Target, a GNAT-family acetyltransferase from Pseudobutyrivibrio: MEYKNFLECDMDSVCEFILDNHRNNQQVVSMYTFSRMVSERLRGNIETGIACIADGKVVGVITAITANKQNYWAIGVLYVDEEYRNKGIAKNLVEELEKSIAENCHSNFKVNISVNKSNEPIAKVFDYKDYLVEGCIKGLVSEDDMVIMGKIRQVV

Starting nanobody, numbered sequentially rather than by an antibody scheme: QVQLVESGGGVVQTGDSLMLSCTVSGHTENIFLMGWFRQTPRKQREFVAAIFVGSGSTIYGNSVKGRFTVSRDNAKNMVYLRMNSLKPEDTAVYFCAVYVIQPSPLFPHGGIIYWGQGTQVTVSS

Computed backbone of the complex, before any changes:
């Protein structure tokens, strides 16, 4: 398995992977508008990230959007193909994202993710990577709570 | 904070062309869309045209499609509106607008729209 920054990837493949996994999700609200907005963020380098490549294809991605002159990052998508789960890919994607940010950051930076409380596997990944719970919003989504996790990373 | 300054408005005749310009300055990180709206007294602000910063793809309001062209200059953070075949119905205050993605913990894709002060376009019969 190989991990590449989006700058080193075929962006058609990355965009297609993200969109296909939303297109097949019955919970996607606006497929056309959502598809255009996702593609435009990725191709415009507003939303960047790391892809995991296996068997000649994208099998996982993590994305993030930065603010405050790259001192703050919000994770948008963390998704691993079902057939490739439980192989440590999600943990490696988080690690590679943090490394990529650290290589380009001149000061300490913060990374946040919002996770459905019921999504225990993803929450465990971020706990393993030393993310702390910073808040919980009860009932924010349908029948679930939203947990905000974050990590401040020191840059030497 | 983002600042927008429009220019190029004025009084023209039906059938004329006019070009509007907008200079965007300040904290221009994560500008996603740049575009134009217009407003007449007693009416809501109407979408005119926009351009995606990433792809350069454009979107037009139905009333201006085929007559107006939106474009941008990446190097100068400027957006333009070329208005051809102007009609009296195009008379309005034209506002430059930018849509900026400003991530937060709950809304990583959240956005803010910044507006210019507007420039008057008047199309005489």
């Amino acid at each position: 398995m190989e991990y590449k920054n989006f700058l080193e990837c075929d962006m058609d493949s990355v965009c297609e992977f993200i969109l296909d996994n939303h297109r097949n999700n019955q919970q996607v609200v606006s497929m056309y508008t959502f598809s255009r907005m996702v593609s435009e963020r990725l191709r415009g380098n507003i939303e960047t990230g790391i892809a995991c490549i296996a068997d000649g294809k994208v099998v996982g991605v993590i994305t993030a959007i930065t603010a405050n002159k790259q001192n703050y990052w919000a994770i948008g998508v963390l998704y691993v193909d079902e057939e490739y789960r439980n192989k440590g890919i999600a943990k490696n994607l988080v690690e590679e994202l943090e490394k990529s940010i650290a290589e380009n950051c001149h000061s300490n930076f913060k990374v946040n993710i919002s996770v459905n409380k019921s999504n225990e596997p993803i929450a465990k990944v971020f706990d393993y990577k030393d993310y702390l719970v910073e808040g919980c919003i009860k009932g924010l989504v349908s029948e679930d709570d939203m947990v905000i996790m974050g990590k401040i990373r020191q840059v030497v | 904070q983002v600042q927008l300054v429009e220019s190029g408005g004025g009084v023209v005749q039906t059938g004329d062309s006019l070009m509007l310009s907008c200079t965007v300055s300040g904290h221009t990180e994560n500008i996603f869309l740049m575009g134009w709206f217009r407003q007449t007294p007693r009416k809501q602000r109407e979408f005119v045209a926009a351009i995606f910063v990433g792809s350069g793809s454009t979107i037009y309001g139905n009333s201006v499609k085929g007559r107006f062209t939106v474009s941008r200059d990446n190097a100068k953070n400027m957006v333009y509106l070329r208005m051809n075949s102007l009609k009296p119905e195009d008379t309005a205050v034209y506002f430059c607008a930018v849509y900026v993605i400003q991530p937060s913990p709950l809304f990583p894709h959240g956005g803010i729209i910044y507006w210019g002060q507007g420039t008057q376009v008047t199309v005489s019969s």

Every structure and outcome here is a computer prediction, not a laboratory measurement.

## Variant 1

Do F32K and S55R strengthen the starting nanobody's binding?

Prediction: No, binding gets much weaker. In this parent, Phe32 in CDR1 rests against the target's Met37, Glu40, Arg41 and Ile46, and Ser55 in CDR2 hydrogen-bonds to Glu40. The variant has no reliable placement. Positive charges might seem suited to Glu40, but they may not replace the ring and hydroxyl.

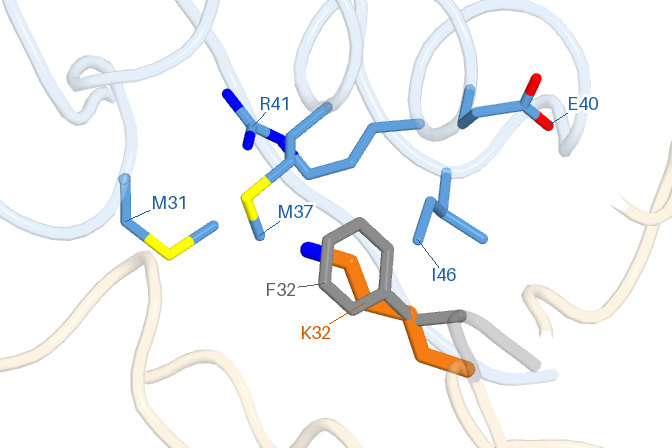
F32K beside Met37, Glu40, Arg41 and Ile46, with the old side chain gray, the new one orange and target residues blue. Dashes in these pictures mark polar contacts in a single prediction; only those that persist from model to model count as bonds in the text.

## Variant 2

Do F32S, P105V and P108S sacrifice binding strength?

Prediction: Yes, a great deal. Besides the Phe32 ring, the binder loses two CDR3 prolines: Pro105, against the target's Tyr72, Asn112 and Ile148, and Pro108, against Ala74 and Gly76. No dependable complex emerges, perhaps because packing and loop stiffness both suffer.

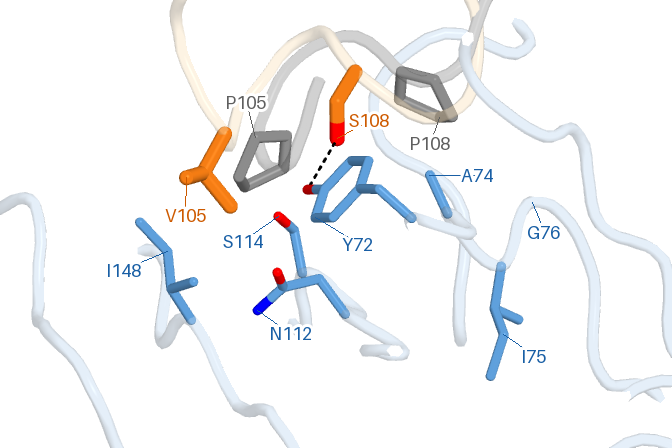
P105V and P108S near the target's Tyr72, Ala74, Gly76 and Ile148.

## Variant 3

Is binding gained or reduced with S55G and S57G?

Prediction: Reduced. Ser55's hydrogen bonds to the target's Glu40 give way to a faint touch, and position 57, already peripheral, now grazes only Arg36. The binder's Asn30 also leaves the target's Ile46. Two glycines remove hydroxyls and may loosen CDR2.

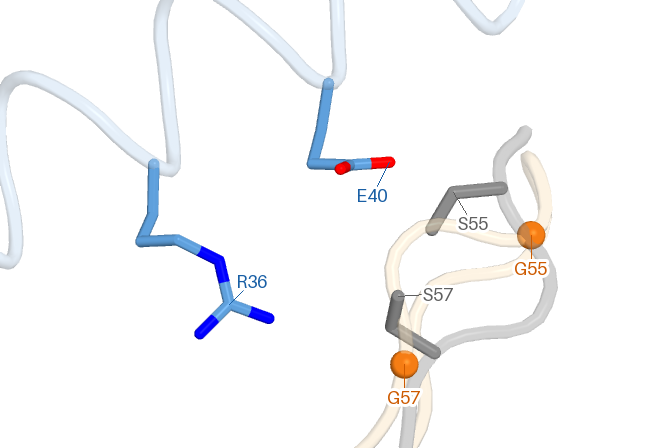
S55G and S57G near the target's Arg36 and Glu40.

## Variant 4

With F52W, S104A and L106S, does the variant bind more tightly than the parent?

Prediction: No, far less tightly. The parent's Phe52 lies against the target's Arg36 and Glu40, Leu106 against Ile137 and Ile148, and Ser104 only brushes Tyr72 and Ala74. The variant's position is uncertain. Tryptophan may be too bulky, or serine too small and polar for the isoleucines.

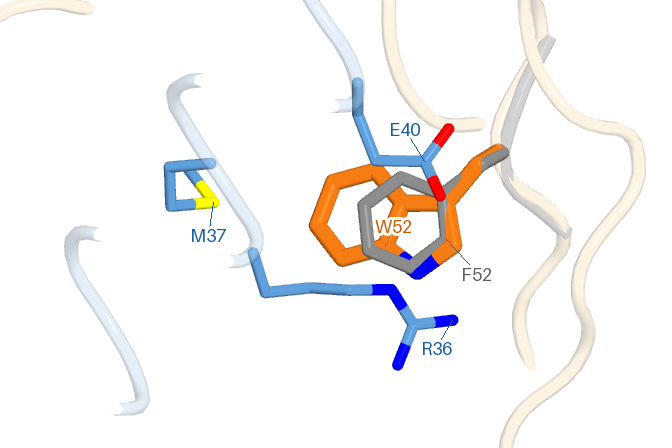
F52W laid onto the parent's pose, near the target's Arg36, Met37 and Glu40.

## Variant 5

Do S55T, P103G and L106G undermine the parent's binding?

Prediction: Yes, severely. Threonine keeps a hydroxyl at 55, but the glycines strip away Pro103, which meets the target's Ile65, Thr66 and Ala67, and Leu106, which meets Ile137 and Ile148. No convincing complex forms, plausibly because CDR3 becomes floppier and less hydrophobic.

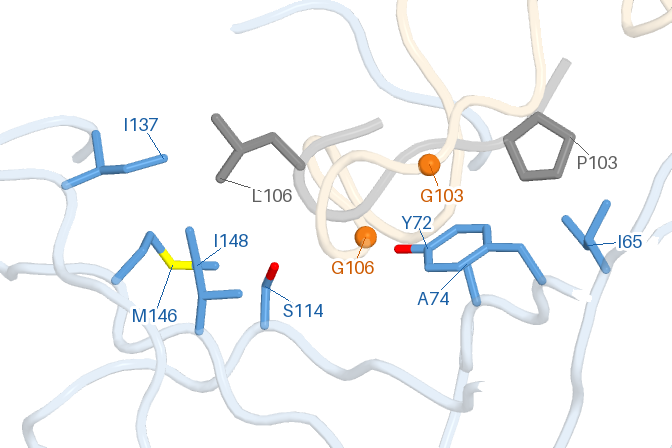
L106G and P103G near the target's Ile65, Tyr72, Ile137 and Ile148.

## Variant 6

Would a variant with S55G, S104T and H109Y lose grip on the target?

Prediction: Yes, its grip would loosen. In CDR3, His109 touches the target's Arg41, Glu47 and Ile65, hydrogen-bonding to the first two. Tyr109 touches those plus Tyr32 and Gly76, and bonds instead to Thr63. The binder's Thr104 stays marginal, while Gly55 keeps only a backbone bond to Glu40. The missing hydroxyl at 55 may outweigh tyrosine's wider reach.

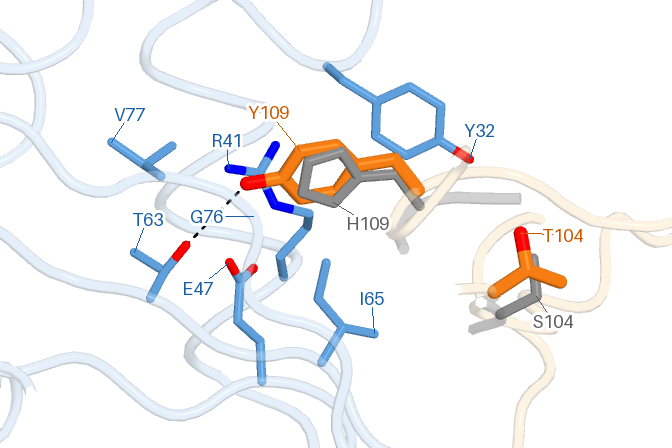
H109Y and S104T near the target's Tyr32, Arg41, Glu47, Thr63 and Ile65.

## Variant 7

Do F52H, P105Q and H109Y strengthen binding?

Prediction: No, it weakens sharply. Polar side chains replace Phe52, beside the target's Arg36 and Glu40, and Pro105, beside Tyr72 and Ile148. Lost nonpolar packing may be the cause, but without a trustworthy pose, tyrosine's part cannot be judged.

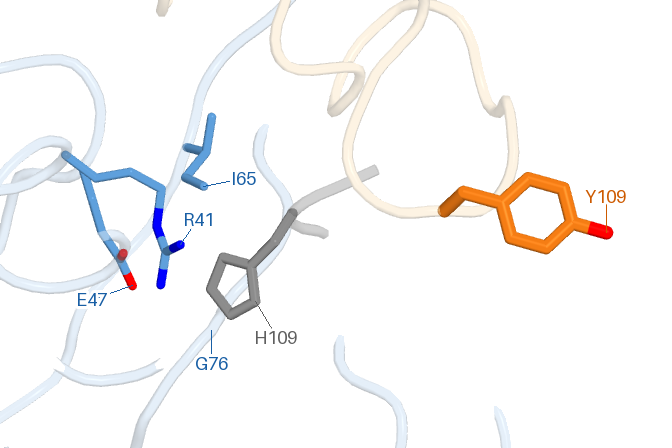
H109Y laid onto the parent's pose, near the target's Arg41, Glu47, Ile65 and Gly76.

## Variant 8

Do I31K and L106Y sacrifice binding strength?

Prediction: No, strength is roughly preserved. The binder's position 31 only skims the target's Ile46 before and after. Tyr106 keeps leucine's contact with Ile137 but not Ile148, suggesting that another large side chain can serve. In CDR2, Thr58 gains a backbone bond to the target's Arg36 as Ser55 loses its backbone bond to Glu40. Neither edit is kept.

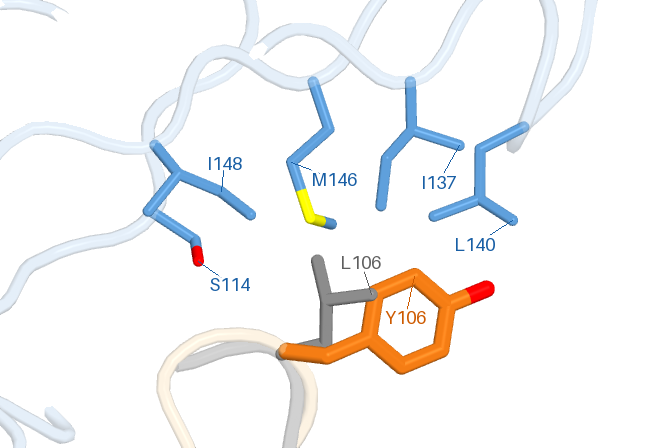
L106Y near the target's Ile137, Leu140, Met146 and Ile148.

## Variant 9

Is binding gained or reduced with N30Q, P103D and L106V?

Prediction: Greatly reduced. The parent's Asn30 hydrogen-bonds to the backbone of the target's Thr66, and glutamine may overshoot it. Aspartate brings charge to the nonpolar Ile65 and Ala67, while valine may fall short of Ile137 and Ile148. With no credible placement, these remain guesses.

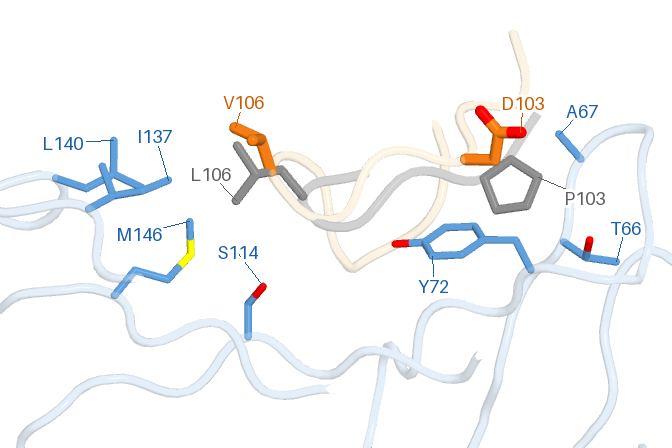
P103D and L106V near the target's Thr66, Ala67, Tyr72 and Ile137.

## Variant 10

With F52L and S104N, does the variant bind more tightly than the parent?

Prediction: No, much less tightly. The binder finds no clear position. Since Ser104 hardly meets the target, losing Phe52's flat ring against the target's Arg36 and Glu40 is the likelier cause, though asparagine could disturb CDR3.

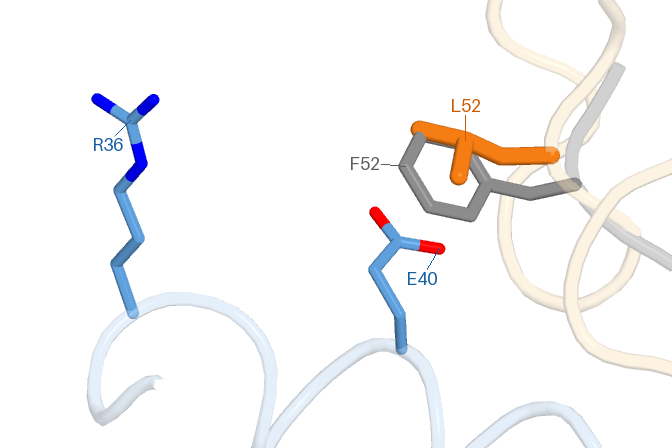
F52L near the target's Arg36 and Glu40.

## Variant 11

Do S55T and H109Y undermine the parent's binding?

Prediction: No, they build on it, and this variant becomes the parent. Thr55 keeps a hydrogen bond to the target's Glu40 and adds packing against Glu40 and Arg43. Tyr109 gives up histidine's bond to Arg41, keeps one to Glu47 and extends to Gly76. The binder's Ser57 now also bonds to Glu40, and its Phe52 reaches Met37.

Variant 6 also carries Tyr109, so the contrast suggests that threonine's hydroxyl and methyl matter, although position 104 differs too.

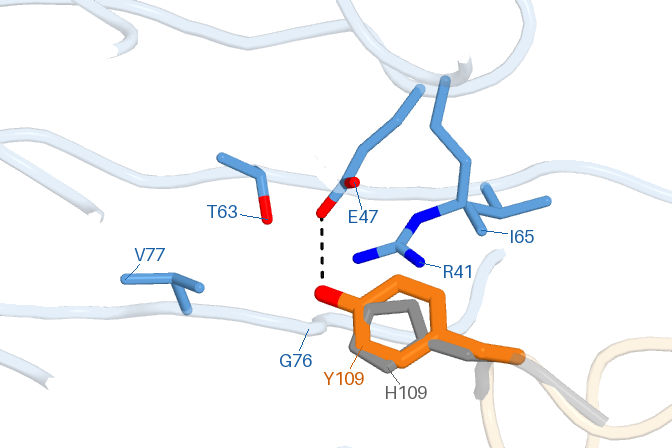
H109Y near the target's Arg41, Glu47, Ile65 and Gly76.

## Variant 12

Would a variant with T55D, S57H and L106V lose grip?

Prediction: Yes, its grip would loosen greatly. Both binder hydroxyls that bond to the target's Glu40 disappear, and Asp55 probably repels that glutamate. Valine also shortens the side chain lying against the target's Ile137, Met146 and Ile148. No reliable complex remains.

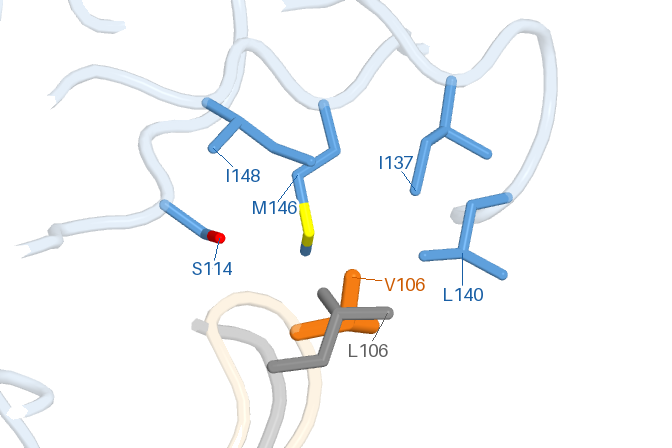
L106V near the target's Ile137, Met146 and Ile148.

## Variant 13

Do I31Y and P105V strengthen binding?

Prediction: No, binding gets much weaker. The binder's Tyr31 loses isoleucine's faint touch on the target's Ile46. Val105 keeps proline's packing against Asn112 and Ile148 and its backbone bond to Ser114. These contacts do not explain so large a drop.

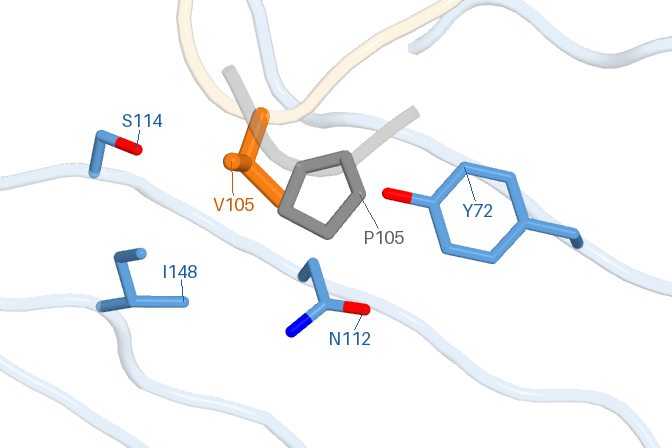
P105V near the target's Tyr72, Asn112, Ser114 and Ile148.

## Variant 14

Do G54L, F107D and Y109H sacrifice binding strength?

Prediction: Yes, heavily. The parent's Gly54 grazes the target's Gly44, and Phe107 has no consistent partner. The variant cannot be placed with confidence. Leucine may crowd CDR2 or the new charge may unsettle CDR3, while returning to His109 shrinks a well-packed ring.

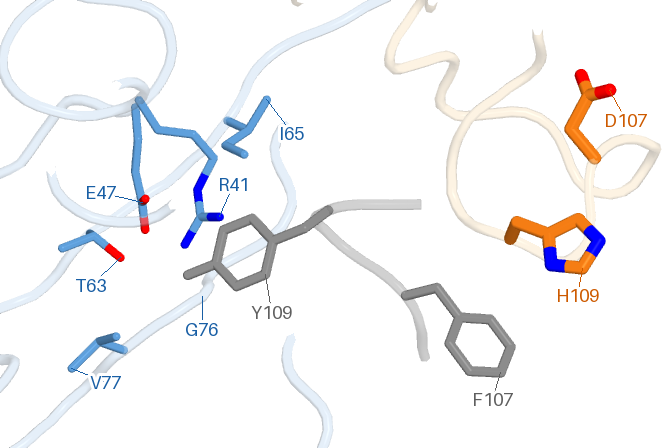
Y109H and F107D laid onto the parent's pose, near the target's Arg41, Glu47, Ile65 and Gly76.

## Variant 15

Is binding gained or reduced with E29T, N30D and P103H?

Prediction: Sharply reduced. The parent's Glu29 and Asn30 hydrogen-bond to the target's backbone at Lys69 and Thr66, and Pro103 fits against Ile65, Ala67 and Tyr72. No convincing pose survives. Threonine may be too short, aspartate lacks asparagine's hydrogen-bond donor, and histidine may not fit proline's space.

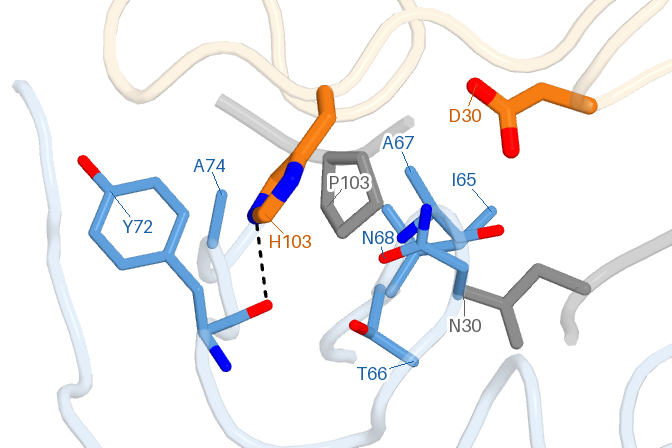
P103H and N30D near the target's Ile65, Thr66, Ala67 and Tyr72.

## Variant 16

With F107N, G111Q and I112E, does the variant bind more tightly than the parent?

Prediction: Yes, more tightly, and it becomes the parent. None of these CDR3 positions had a lasting target contact. Now Asn107 hydrogen-bonds to the target's Gln27 and Gln111 to its Ser30, while the binder's Glu112 remains unengaged.

The binder's Tyr109 also shifts, packing against the target's Gln27, Val28, Met31, Tyr32, Ile65, Gly76 and Val77 and bonding to Tyr32 and Thr63. The amides seem suited to the polar helix residues, but no edit is tested alone.

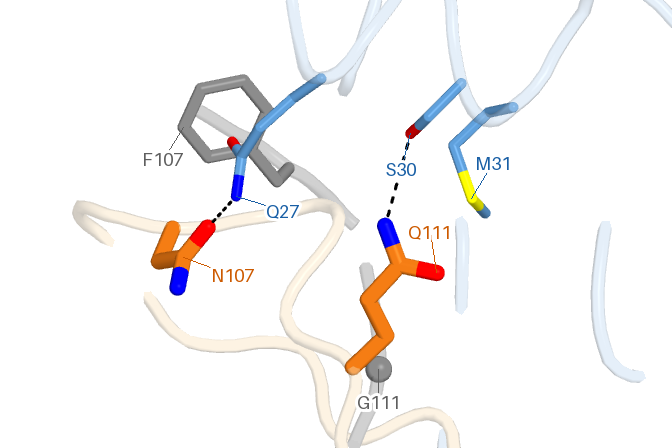
G111Q and F107N near the target's Gln27, Ser30 and Met31, with the old binder laid onto the new pose.

## Variant 17

Do Y109F and Q111G undermine the parent's binding?

Prediction: Yes, they undermine it. Without a hydroxyl, Phe109 cannot bond to the target's Tyr32 and Thr63, and it settles back toward Arg41 and Glu47. Gly111 loses the bond to the target's Ser30. Either loss could account for the decline.

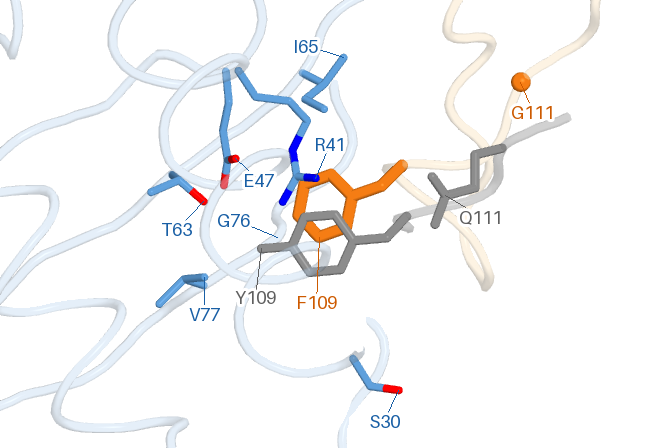
Y109F and Q111G near the target's Ser30, Arg41, Glu47 and Thr63.

## Variant 18

Would a variant with F52Y and Q111M lose grip?

Prediction: Yes, a great deal. Tyrosine adds a hydroxyl to a ring resting on the target's Met37 and Glu40, and methionine lacks the amide that bonds to its Ser30. The binder's position becomes uncertain. Variant 17 keeps a pose without Gln111, which casts suspicion on Tyr52 without isolating it.

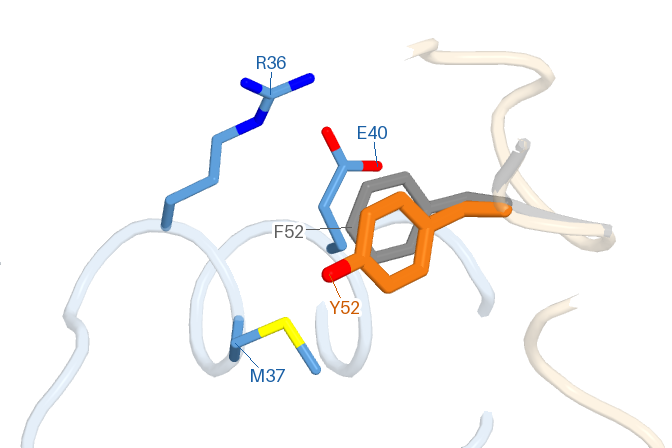
F52Y laid onto the parent's pose, near the target's Arg36, Met37 and Glu40.

## What this target wants

Variant 16 is the best design overall, carrying S55T, F107N, H109Y, G111Q and I112E. It has a confidently modelled interface and is predicted to bind far better than the start.

Final sequence: QVQLVESGGGVVQTGDSLMLSCTVSGHTENIFLMGWFRQTPRKQREFVAAIFVGTGSTIYGNSVKGRFTVSRDNAKNMVYLRMNSLKPEDTAVYFCAVYVIQPSPLNPYGQEIYWGQGTQVTVSS

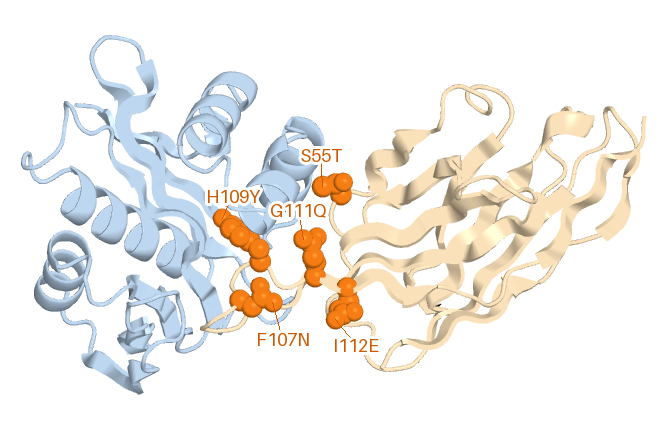
The final complex, with the target pale blue, the binder pale orange and side chains that differ from the start as orange spheres.

Around the target's Met37 and Glu40, the predictions favor phenylalanines at binder positions 32 and 52, and small hydroxyl side chains, Thr55 and Ser57, that bond to Glu40. Along the target's strands, they favor a compact, nonpolar CDR3: Pro103 against Ile65, Pro105 against Tyr72 and Ile148, Pro108 against Ala74 and Gly76, and a large side chain at 106 against Ile137.

They also favor well-placed polar groups: Tyr109 bonding to the target's Tyr32 and Thr63, amides at 107 and 111 for its Gln27 and Ser30, and Asn30 for its backbone.

The predictions argue against replacing either phenylalanine or these prolines, shrinking Leu106, or putting glycine or a charge at 55. Every variant combines edits, so these preferences are patterns rather than verdicts on single residues.